Side-chain requirements of a nanobody against a DUF1236 protein

A glutamate set in a strand, with aspartates nearby, marks the site considered here on a DUF1236 domain-containing protein from Methylobacteriaceae. A nanobody (VHH) directed at this acidic surface was varied, and each mutant was compared with the running best. All structures and verdicts on binding came from predictions of the interface, and none was checked by experiment.

Target sequence: MGRLDTRQRTEFRSSITRLGVSPLRDVAFGLAVGTAIPRSVSLHRLPPAIVEIVPEYEGYDFILVRDDIVIIDPDTYEIVDVIPA

Starting nanobody: QVQLQESGGGLVQAGGSLRLSCAASGSSVSDYTVGWYRQAPGKEREFVAAILASGGTNYRDSVKGRFTISRDNAKNTVYLQMNSLKPEDTAVYYCAARPLRRGGGKKYWGQGTQVTVSS

Co-folded model of the target and the binder:
Amino acid sequence: MGRLDTRQRTEFRSSITRLGVSPLRDVAFGLAVGTAIPRSVSLHRLPPAIVEIVPEYEGYDFILVRDDIVIIDPDTYEIVDVIPA
Amino acid sequence: QVQLQESGGGLVQAGGSLRLSCAASGSSVSDYTVGWYRQAPGKEREFVAAILASGGTNYRDSVKGRFTISRDNAKNTVYLQMNSLKPEDTAVYYCAARPLRRGGGKKYWGQGTQVTVSS
């Protein structure tokens, strides 16, 4: 989170919102970096515009948990970042 | 930065077993999520198994029950025990380490070790 300024966060969130992805509401897992999520959870590809803003996210997927954007390593199903609302 | 070296590959008959080792240097493996990946000729590299820094494990469905990933912190080494091997397990096996930190970070890869399973 400290790596994005306010404009970047707004652009990031707008890009995700435009995808129309349905958020998860009742999850059995915590939202801390390093948490493994169930492999039954459907992941969504980050749009290319996001990788332009945050190159470190190249190759990661995401999910929405309520209003939080949760960045996931698609191989290990590990939370690598959380972008809160 | 962490450096990784795989070993333990070889030729084995179907139904046999191999144990791969991923020896780490430069950093403690306990600070990383360490995974095994494999790549057969003409195919994309695919995930096989991982051990998280926390000790949790994850497996590709096709290897679950046959393969076991483990970590020995004293030897700074991650292992992949491969049992009931099948010809479709034939591939170059790579270990990779990703730091446990916000934003994920760069994966560090070994050079790979060949596993060949004959019928």

Residues are numbered sequentially along each chain, without an antibody numbering scheme. In the starting model that glutamate, target Glu78, met Thr33 of the binder's CDR1, Leu52 of CDR2 and Arg98 of CDR3. Framework residues Tyr37 and Phe47 lay against target Asp75, which also paired with Lys107 of CDR3. This design was the initial running best.

The first mutant was Leu52Ile+Arg98Asn+Arg102Ser. Leu52 had rested on target Ala36 and Glu78, Arg98 had formed salt bridges with target Asp73 and Glu78, and Arg102 of CDR3 had paired with target Asp81. It seemed from the prediction that the combination left affinity far lower. No reliable pose emerged. Removing positive charges from an acidic interface was a plausible cause, although no single substitution could be blamed.

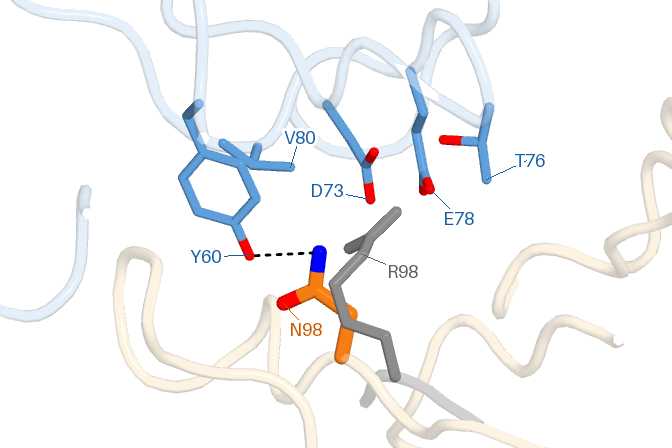
Arg98Asn is shown with target Tyr60, Asp73, Thr76, Glu78 and Val80, the old side chain in gray, the new in orange and the target residues in blue. Only one of the repeated predictions is pictured each time, with dashes for its possible hydrogen bonds; the text follows the consensus of the predictions, so the two can differ.

Tyr59Asp changed a CDR2 residue that only grazed target Arg39. It was evaluated for its effect on predicted binding, and the call was neutral. The aspartate also just brushed Arg39 and formed no salt bridge, suggesting that an opposite charge offered little at so marginal a contact. The starting design was retained.

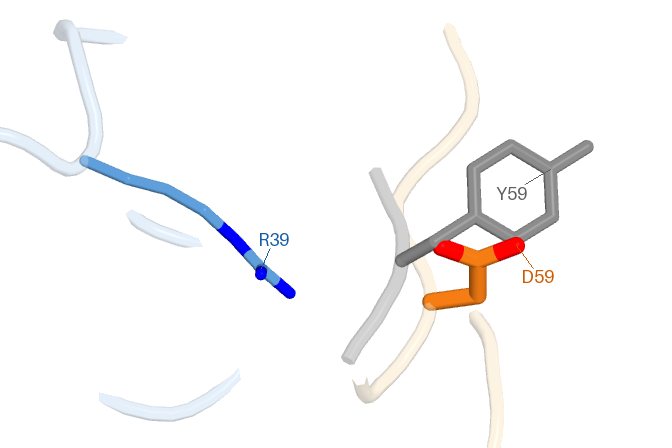
Tyr59Asp is shown with target Arg39.

Gly104Arg placed a long, charged side chain in CDR3, where glycine had made slight contact with target Tyr60 and Val80. Introducing it lowered predicted affinity. The arginine lay against target Gly2 and Glu56 and hydrogen-bonded to the Gly2 backbone, while binder Lys107 gained a salt bridge to target Asp73. These added contacts did not explain the decline; the loop may have preferred a small residue here.

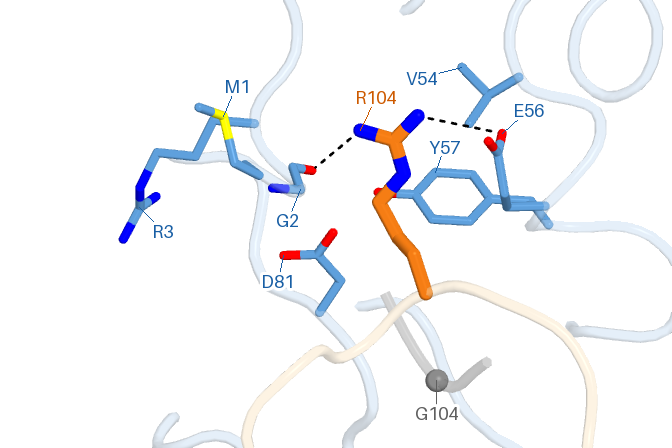
Gly104Arg is shown with target residues including Gly2, Glu56, Tyr57 and Asp81.

Thr33Ile altered the CDR1 residue that sat against target Thr76 and hydrogen-bonded to target Glu78. It appeared to leave computed affinity far lower, and the binder could not be placed with confidence. Isoleucine keeps the branching of threonine but is larger and has no hydroxyl, so it probably deprived the carboxylate of a partner while crowding it.

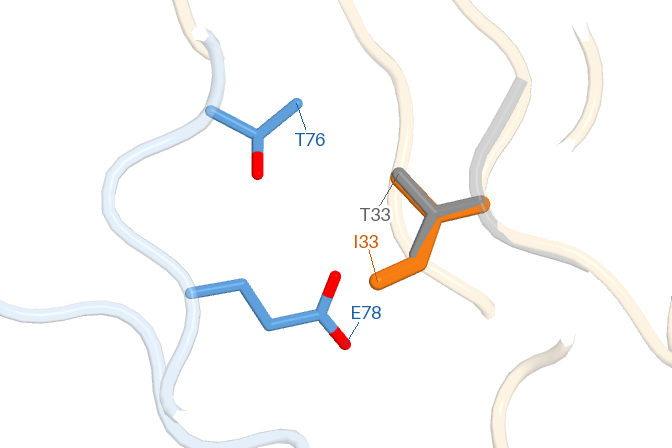
Thr33Ile, with the mutant laid onto the earlier pose, is shown with target Thr76 and Glu78.

Leu52Lys put a positive charge in place of the CDR2 leucine that covered target Ala36 and Glu78. Its effect on binding was modelled, and the call was unfavorable. There was no dependable pose to inspect. The position may have needed nonpolar packing more than another charge near the glutamate.

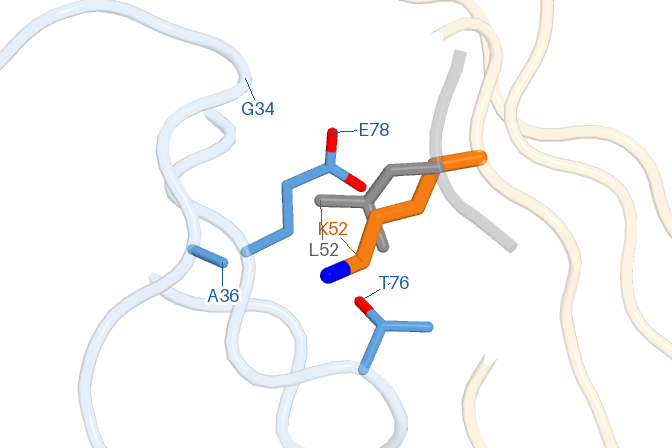
Leu52Lys is shown with target Gly34, Ala36, Thr76 and Glu78.

Leu52Ile+Tyr59Trp+Gly104Ile changed the same leucine, the tyrosine beside target Arg39 and the glycine near target Tyr60 and Val80. Introducing the set reduced predicted affinity. Ile52 kept contact with Glu78 but lost Ala36, Trp59 only skimmed Arg39, and Ile104 found no lasting partner. The backbone hydrogen bond between binder Gly103 and target Val80 also disappeared. Poorer CDR2 packing or a disturbed CDR3 could each have contributed.

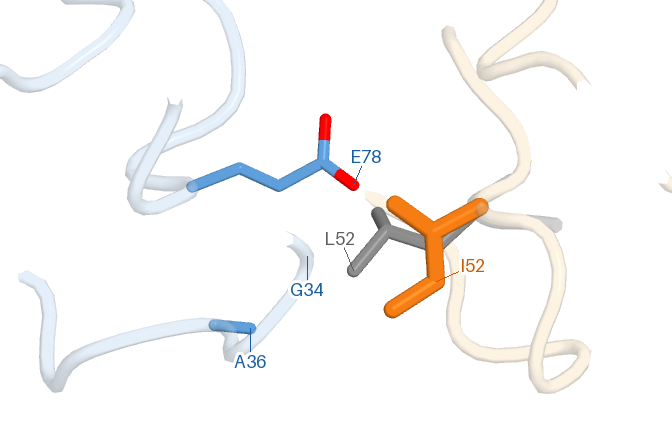
Leu52Ile is shown with target Gly34, Ala36 and Glu78.

Thr33Gln+Arg102Gly+Gly104Phe replaced a hydrogen-bond partner of target Glu78, the salt-bridge partner of target Asp81 and the glycine near target Val80. Together they seemed to leave expected affinity much lower. The model gave no trustworthy arrangement of the complex. Lost polar contacts and added bulk in the loop were both possible causes, and this mutant could not separate them.

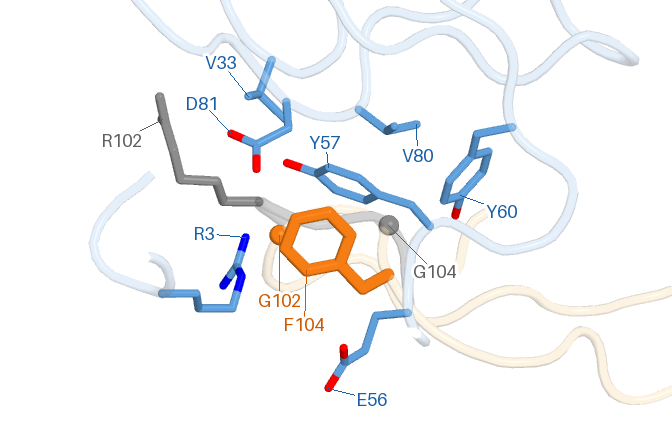
Arg102Gly+Gly104Phe is shown with target residues including Val33, Tyr60, Val80 and Asp81.

Gly104Ser added a small polar side chain at the glycine that bordered target Tyr60 and Val80. When its effect on binding was computed, the verdict was neutral. Serine lightly touched target Val80 and Asp81. Binder Arg98 gained a hydrogen bond to target Thr76, while binder Asn58 and Gly103 lost theirs to the target backbone, so gains and losses may have cancelled. The starting design remained the running best.

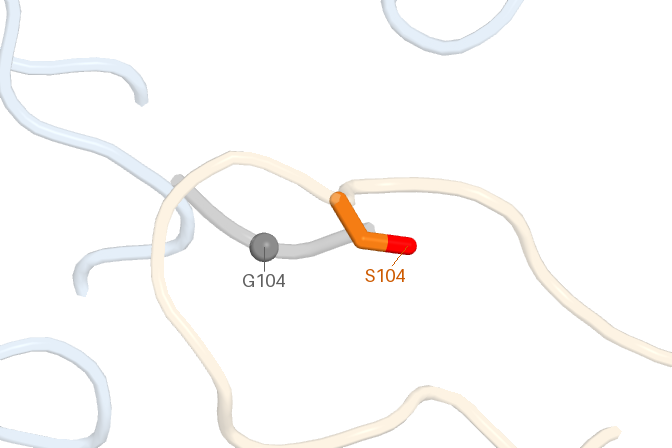
Gly104Ser is shown with the old binder laid onto the new pose.

Thr33Tyr set an aromatic ring where threonine had contacted target Thr76 and Glu78. Introducing it sharply lowered predicted affinity, and no convincing pose was found. Tyrosine has a hydroxyl but holds it much farther from the backbone. Taken with the isoleucine result, this suggested that position 33 needed a side chain both short and polar.

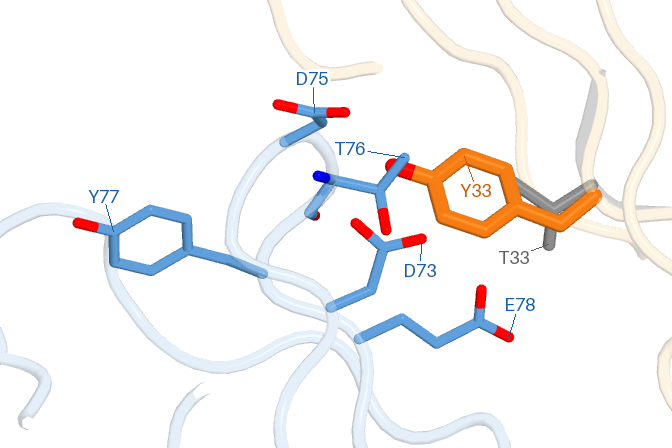
Thr33Tyr, with the mutant laid onto the earlier pose, is shown with target Asp73, Asp75, Thr76, Tyr77 and Glu78.

Arg102Tyr replaced the CDR3 arginine that lay on target Val33, paired with Asp81 and hydrogen-bonded to the Val82 backbone. The prediction indicated that it left affinity higher, and this mutant became the running best. Tyrosine scarcely reached Val33, and the bonds from binder Gly103 to target Val80 and from binder Lys107 to target Asp75 were lost. However, Arg98 gained a hydrogen bond to target Thr76 and contact with Val80, and Lys107 settled against target Tyr60. A resettled loop may have compensated, but the contacts did not clearly account for the gain.

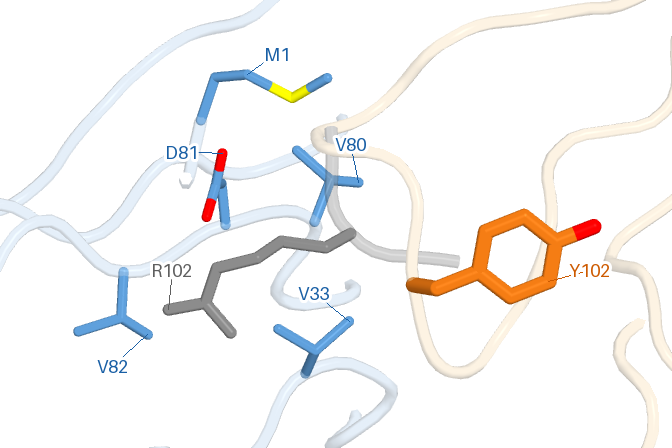
Arg102Tyr is shown with target Met1, Val33, Val80, Asp81 and Val82.

Gly103Pro was made in the Tyr102 design, where this CDR3 glycine had no persistent target contact. It was assessed for predicted binding, and the call was unfavorable. Proline made only glancing contact with target Val80 and Asp81, and binder Arg98 lost its packing against target Asp73 and its hydrogen bond to target Thr76. Proline restricts the backbone, which probably affected the loop beyond its own position.

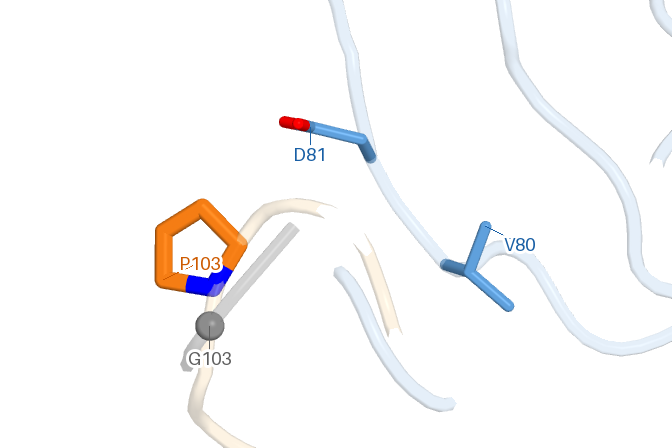
Gly103Pro is shown with target Val80 and Asp81.

Gly103Phe gave the same unengaged glycine an aromatic side chain. Introducing it greatly reduced modelled affinity. The ring hardly touched target Glu56, while binder Lys107 gained salt bridges to target Asp73 and Asp75. The contacts did not explain so large a loss, but both substitutions at 103 were consistent with a loop shape that depended on glycine.

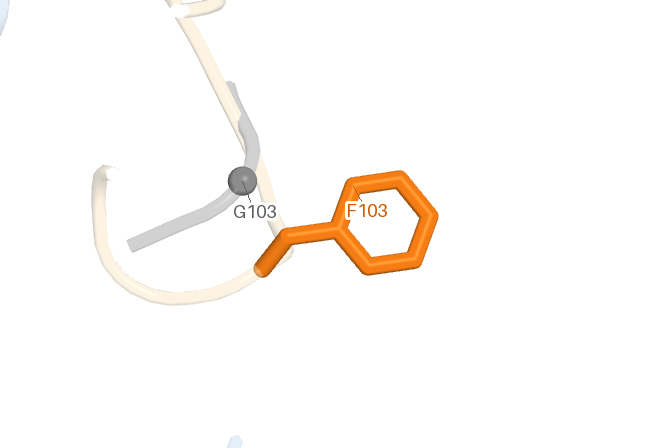
Gly103Phe is shown with no target residue near enough to be drawn.

Arg98Tyr+Leu100Phe+Gly105Ile lay wholly within CDR3. Arg98 had bridged target Asp73 and Glu78, Leu100 had brushed target Val33, Gly34 and Glu78, and the Gly105 backbone had hydrogen-bonded to target Tyr60. The set appeared to leave predicted affinity far lower, with no well-defined pose. Loss of the salt bridges was a reasonable suspect, though the bulk added at 100 and 105 could also have mattered.

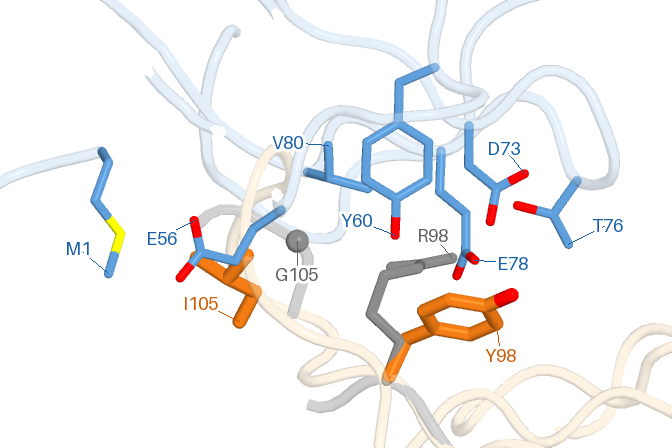
Arg98Tyr+Gly105Ile, with the mutant laid onto the earlier pose, is shown with target residues including Tyr60, Asp73 and Glu78.

Ser54Asn+Gly56Glu+Tyr102Arg changed two CDR2 residues that had no stable target contact and restored arginine where tyrosine had grazed target Val33. Its effect on binding was computed, the call was favorable, and it became the running best. The pose shifted. Binder Glu56 hydrogen-bonded to the backbone of target Ala36, Asn54 lightly met target Gly34 and Thr35, and Arg102 recovered its bonds to target Asp81 and Val82. Binder Phe47 and Ala50 also came to rest on target Thr76. Because this design differed from the start only at 54 and 56, that pair evidently helped, perhaps by anchoring CDR2 to the target strand, although neither was tested alone.

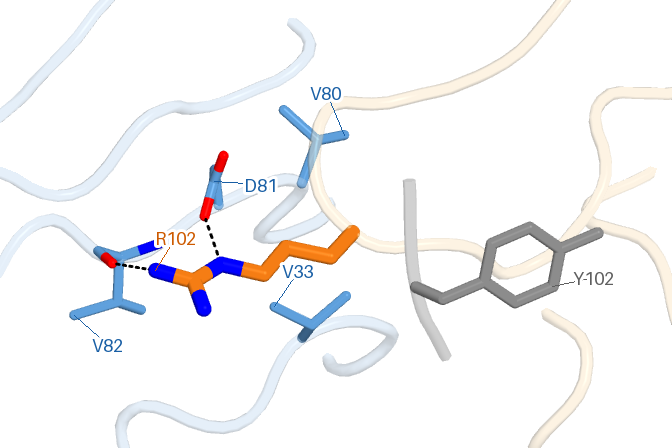
Tyr102Arg is shown with target Val33, Val80, Asp81 and Val82.

Lys106Gly removed a CDR3 side chain that made no regular contact with the target. Introducing it into the new running best lowered expected affinity. The glycine faintly touched target Glu56, and despite some gains elsewhere, binder Tyr37 lost its hold on target Asp75 and binder Ala50 left target Thr76. The lysine may have helped indirectly, by limiting loop flexibility or supplying positive charge near an acidic surface.

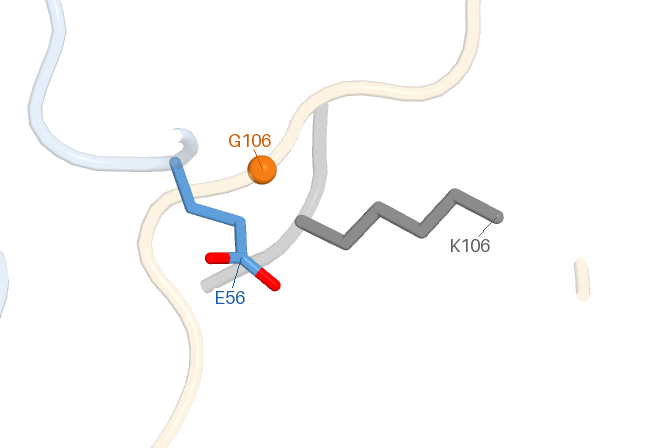
Lys106Gly, with the old binder laid onto the new pose, is shown with target Glu56.

Gly103Pro was then made in this background, where the glycine shared a backbone hydrogen bond with target Val80. It seemed to leave computed affinity much lower. Proline lay instead against target Glu56, Tyr57 and Tyr60, and binder Gly104 bonded to the backbone of target Glu56. Meanwhile Leu100 left target Val33, and Arg102 lost its bonds to target Asp81 and Val82. Being rigid and lacking an amide hydrogen, proline probably diverted the loop from the target strand.

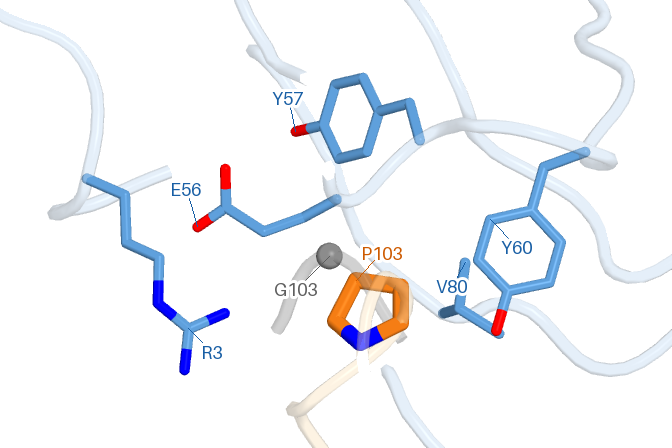
Gly103Pro, with the old binder laid onto the new pose, is shown with target Arg3, Glu56, Tyr57, Tyr60 and Val80.

Leu100Ala shortened a CDR3 side chain that had leaned on target Val33. It was evaluated for predicted binding, and the call was favorable, making it the running best. Alanine had no consistent target contact, but binder Arg102 now lay against Val33. The smaller residue may have made room for the aliphatic part of the arginine to cover that nonpolar patch.

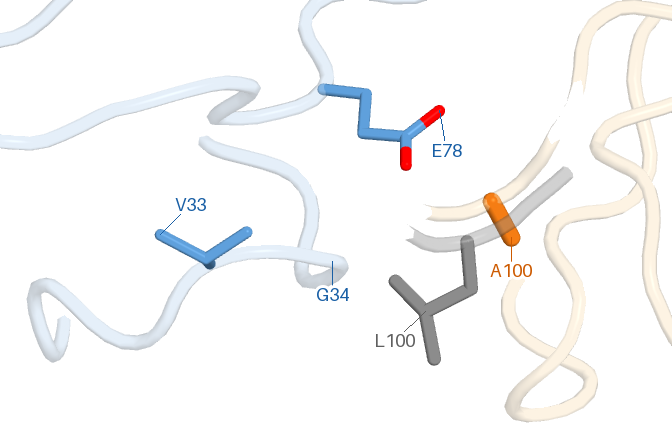
Leu100Ala is shown with target Val33, Gly34 and Glu78.

Thr33Leu+Gly104Val+Gly105His replaced the threonine bonded to target Glu78, the glycine beside target Val80 and the glycine whose backbone bonded to target Tyr60. Introducing them lowered predicted affinity by a wide margin, and the pose became uncertain. The result agreed with the earlier sensitivity of position 33, but the loss of either glycine could have contributed.

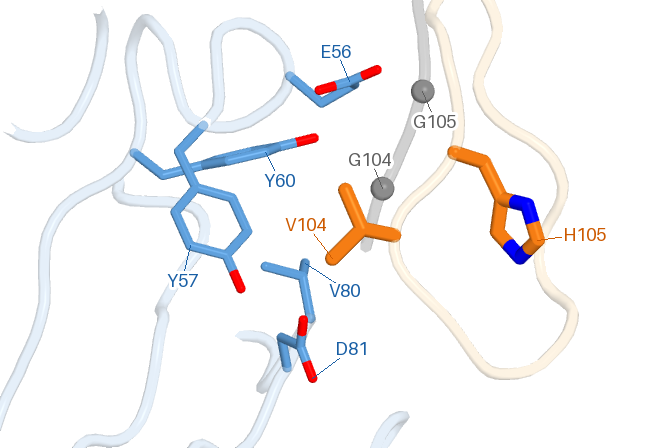
Gly104Val+Gly105His is shown with target Glu56, Tyr57, Tyr60, Val80 and Asp81.

The best design overall carried Ser54Asn+Gly56Glu+Leu100Ala. It ranked far above the start in predicted binding, and its interface was modelled with confidence.

Final nanobody: QVQLQESGGGLVQAGGSLRLSCAASGSSVSDYTVGWYRQAPGKEREFVAAILANGETNYRDSVKGRFTISRDNAKNTVYLQMNSLKPEDTAVYYCAARPARRGGGKKYWGQGTQVTVSS

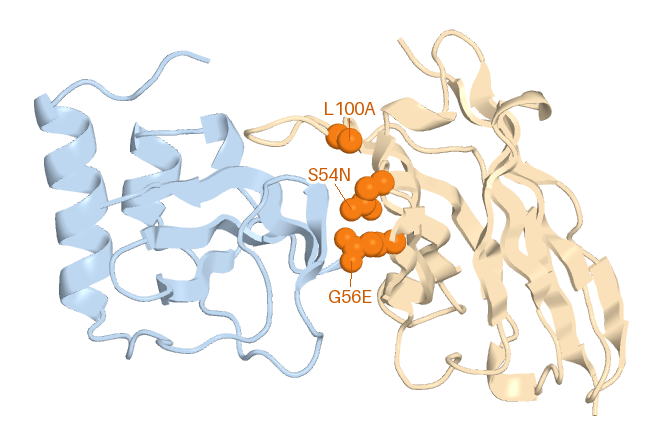
The whole final complex is shown with the target in pale blue, the binder in pale orange and the side chains that differ from the start as orange spheres.

The predictions favored a binder that met the target's carboxylates with well-placed polar groups. The short hydroxyl side chain of Thr33 served target Glu78, and every mutant that replaced it fared far worse. Arg98 bridged target Asp73 and Glu78, though it was never changed alone, while Tyr37, Phe47 and Lys107 surrounded target Asp75. Arg102 paired with target Asp81, but that salt bridge was dispensable in the starting background, where tyrosine did better. In CDR2, the favored arrangement was a nonpolar Leu52 over target Ala36 and Glu78, with Asn54 and Glu56 together alongside the same target strand as Ala36.

In CDR3 the predictions favored small residues between the charged ones: alanine at 100, glycine at 103 and glycine or serine at 104, with the Gly105 backbone bonded to target Tyr60. They disfavored larger side chains at binder position 33, lysine at 52, proline or phenylalanine at 103, bulk at 104 and glycine in place of Lys106, even when such changes brought new contacts.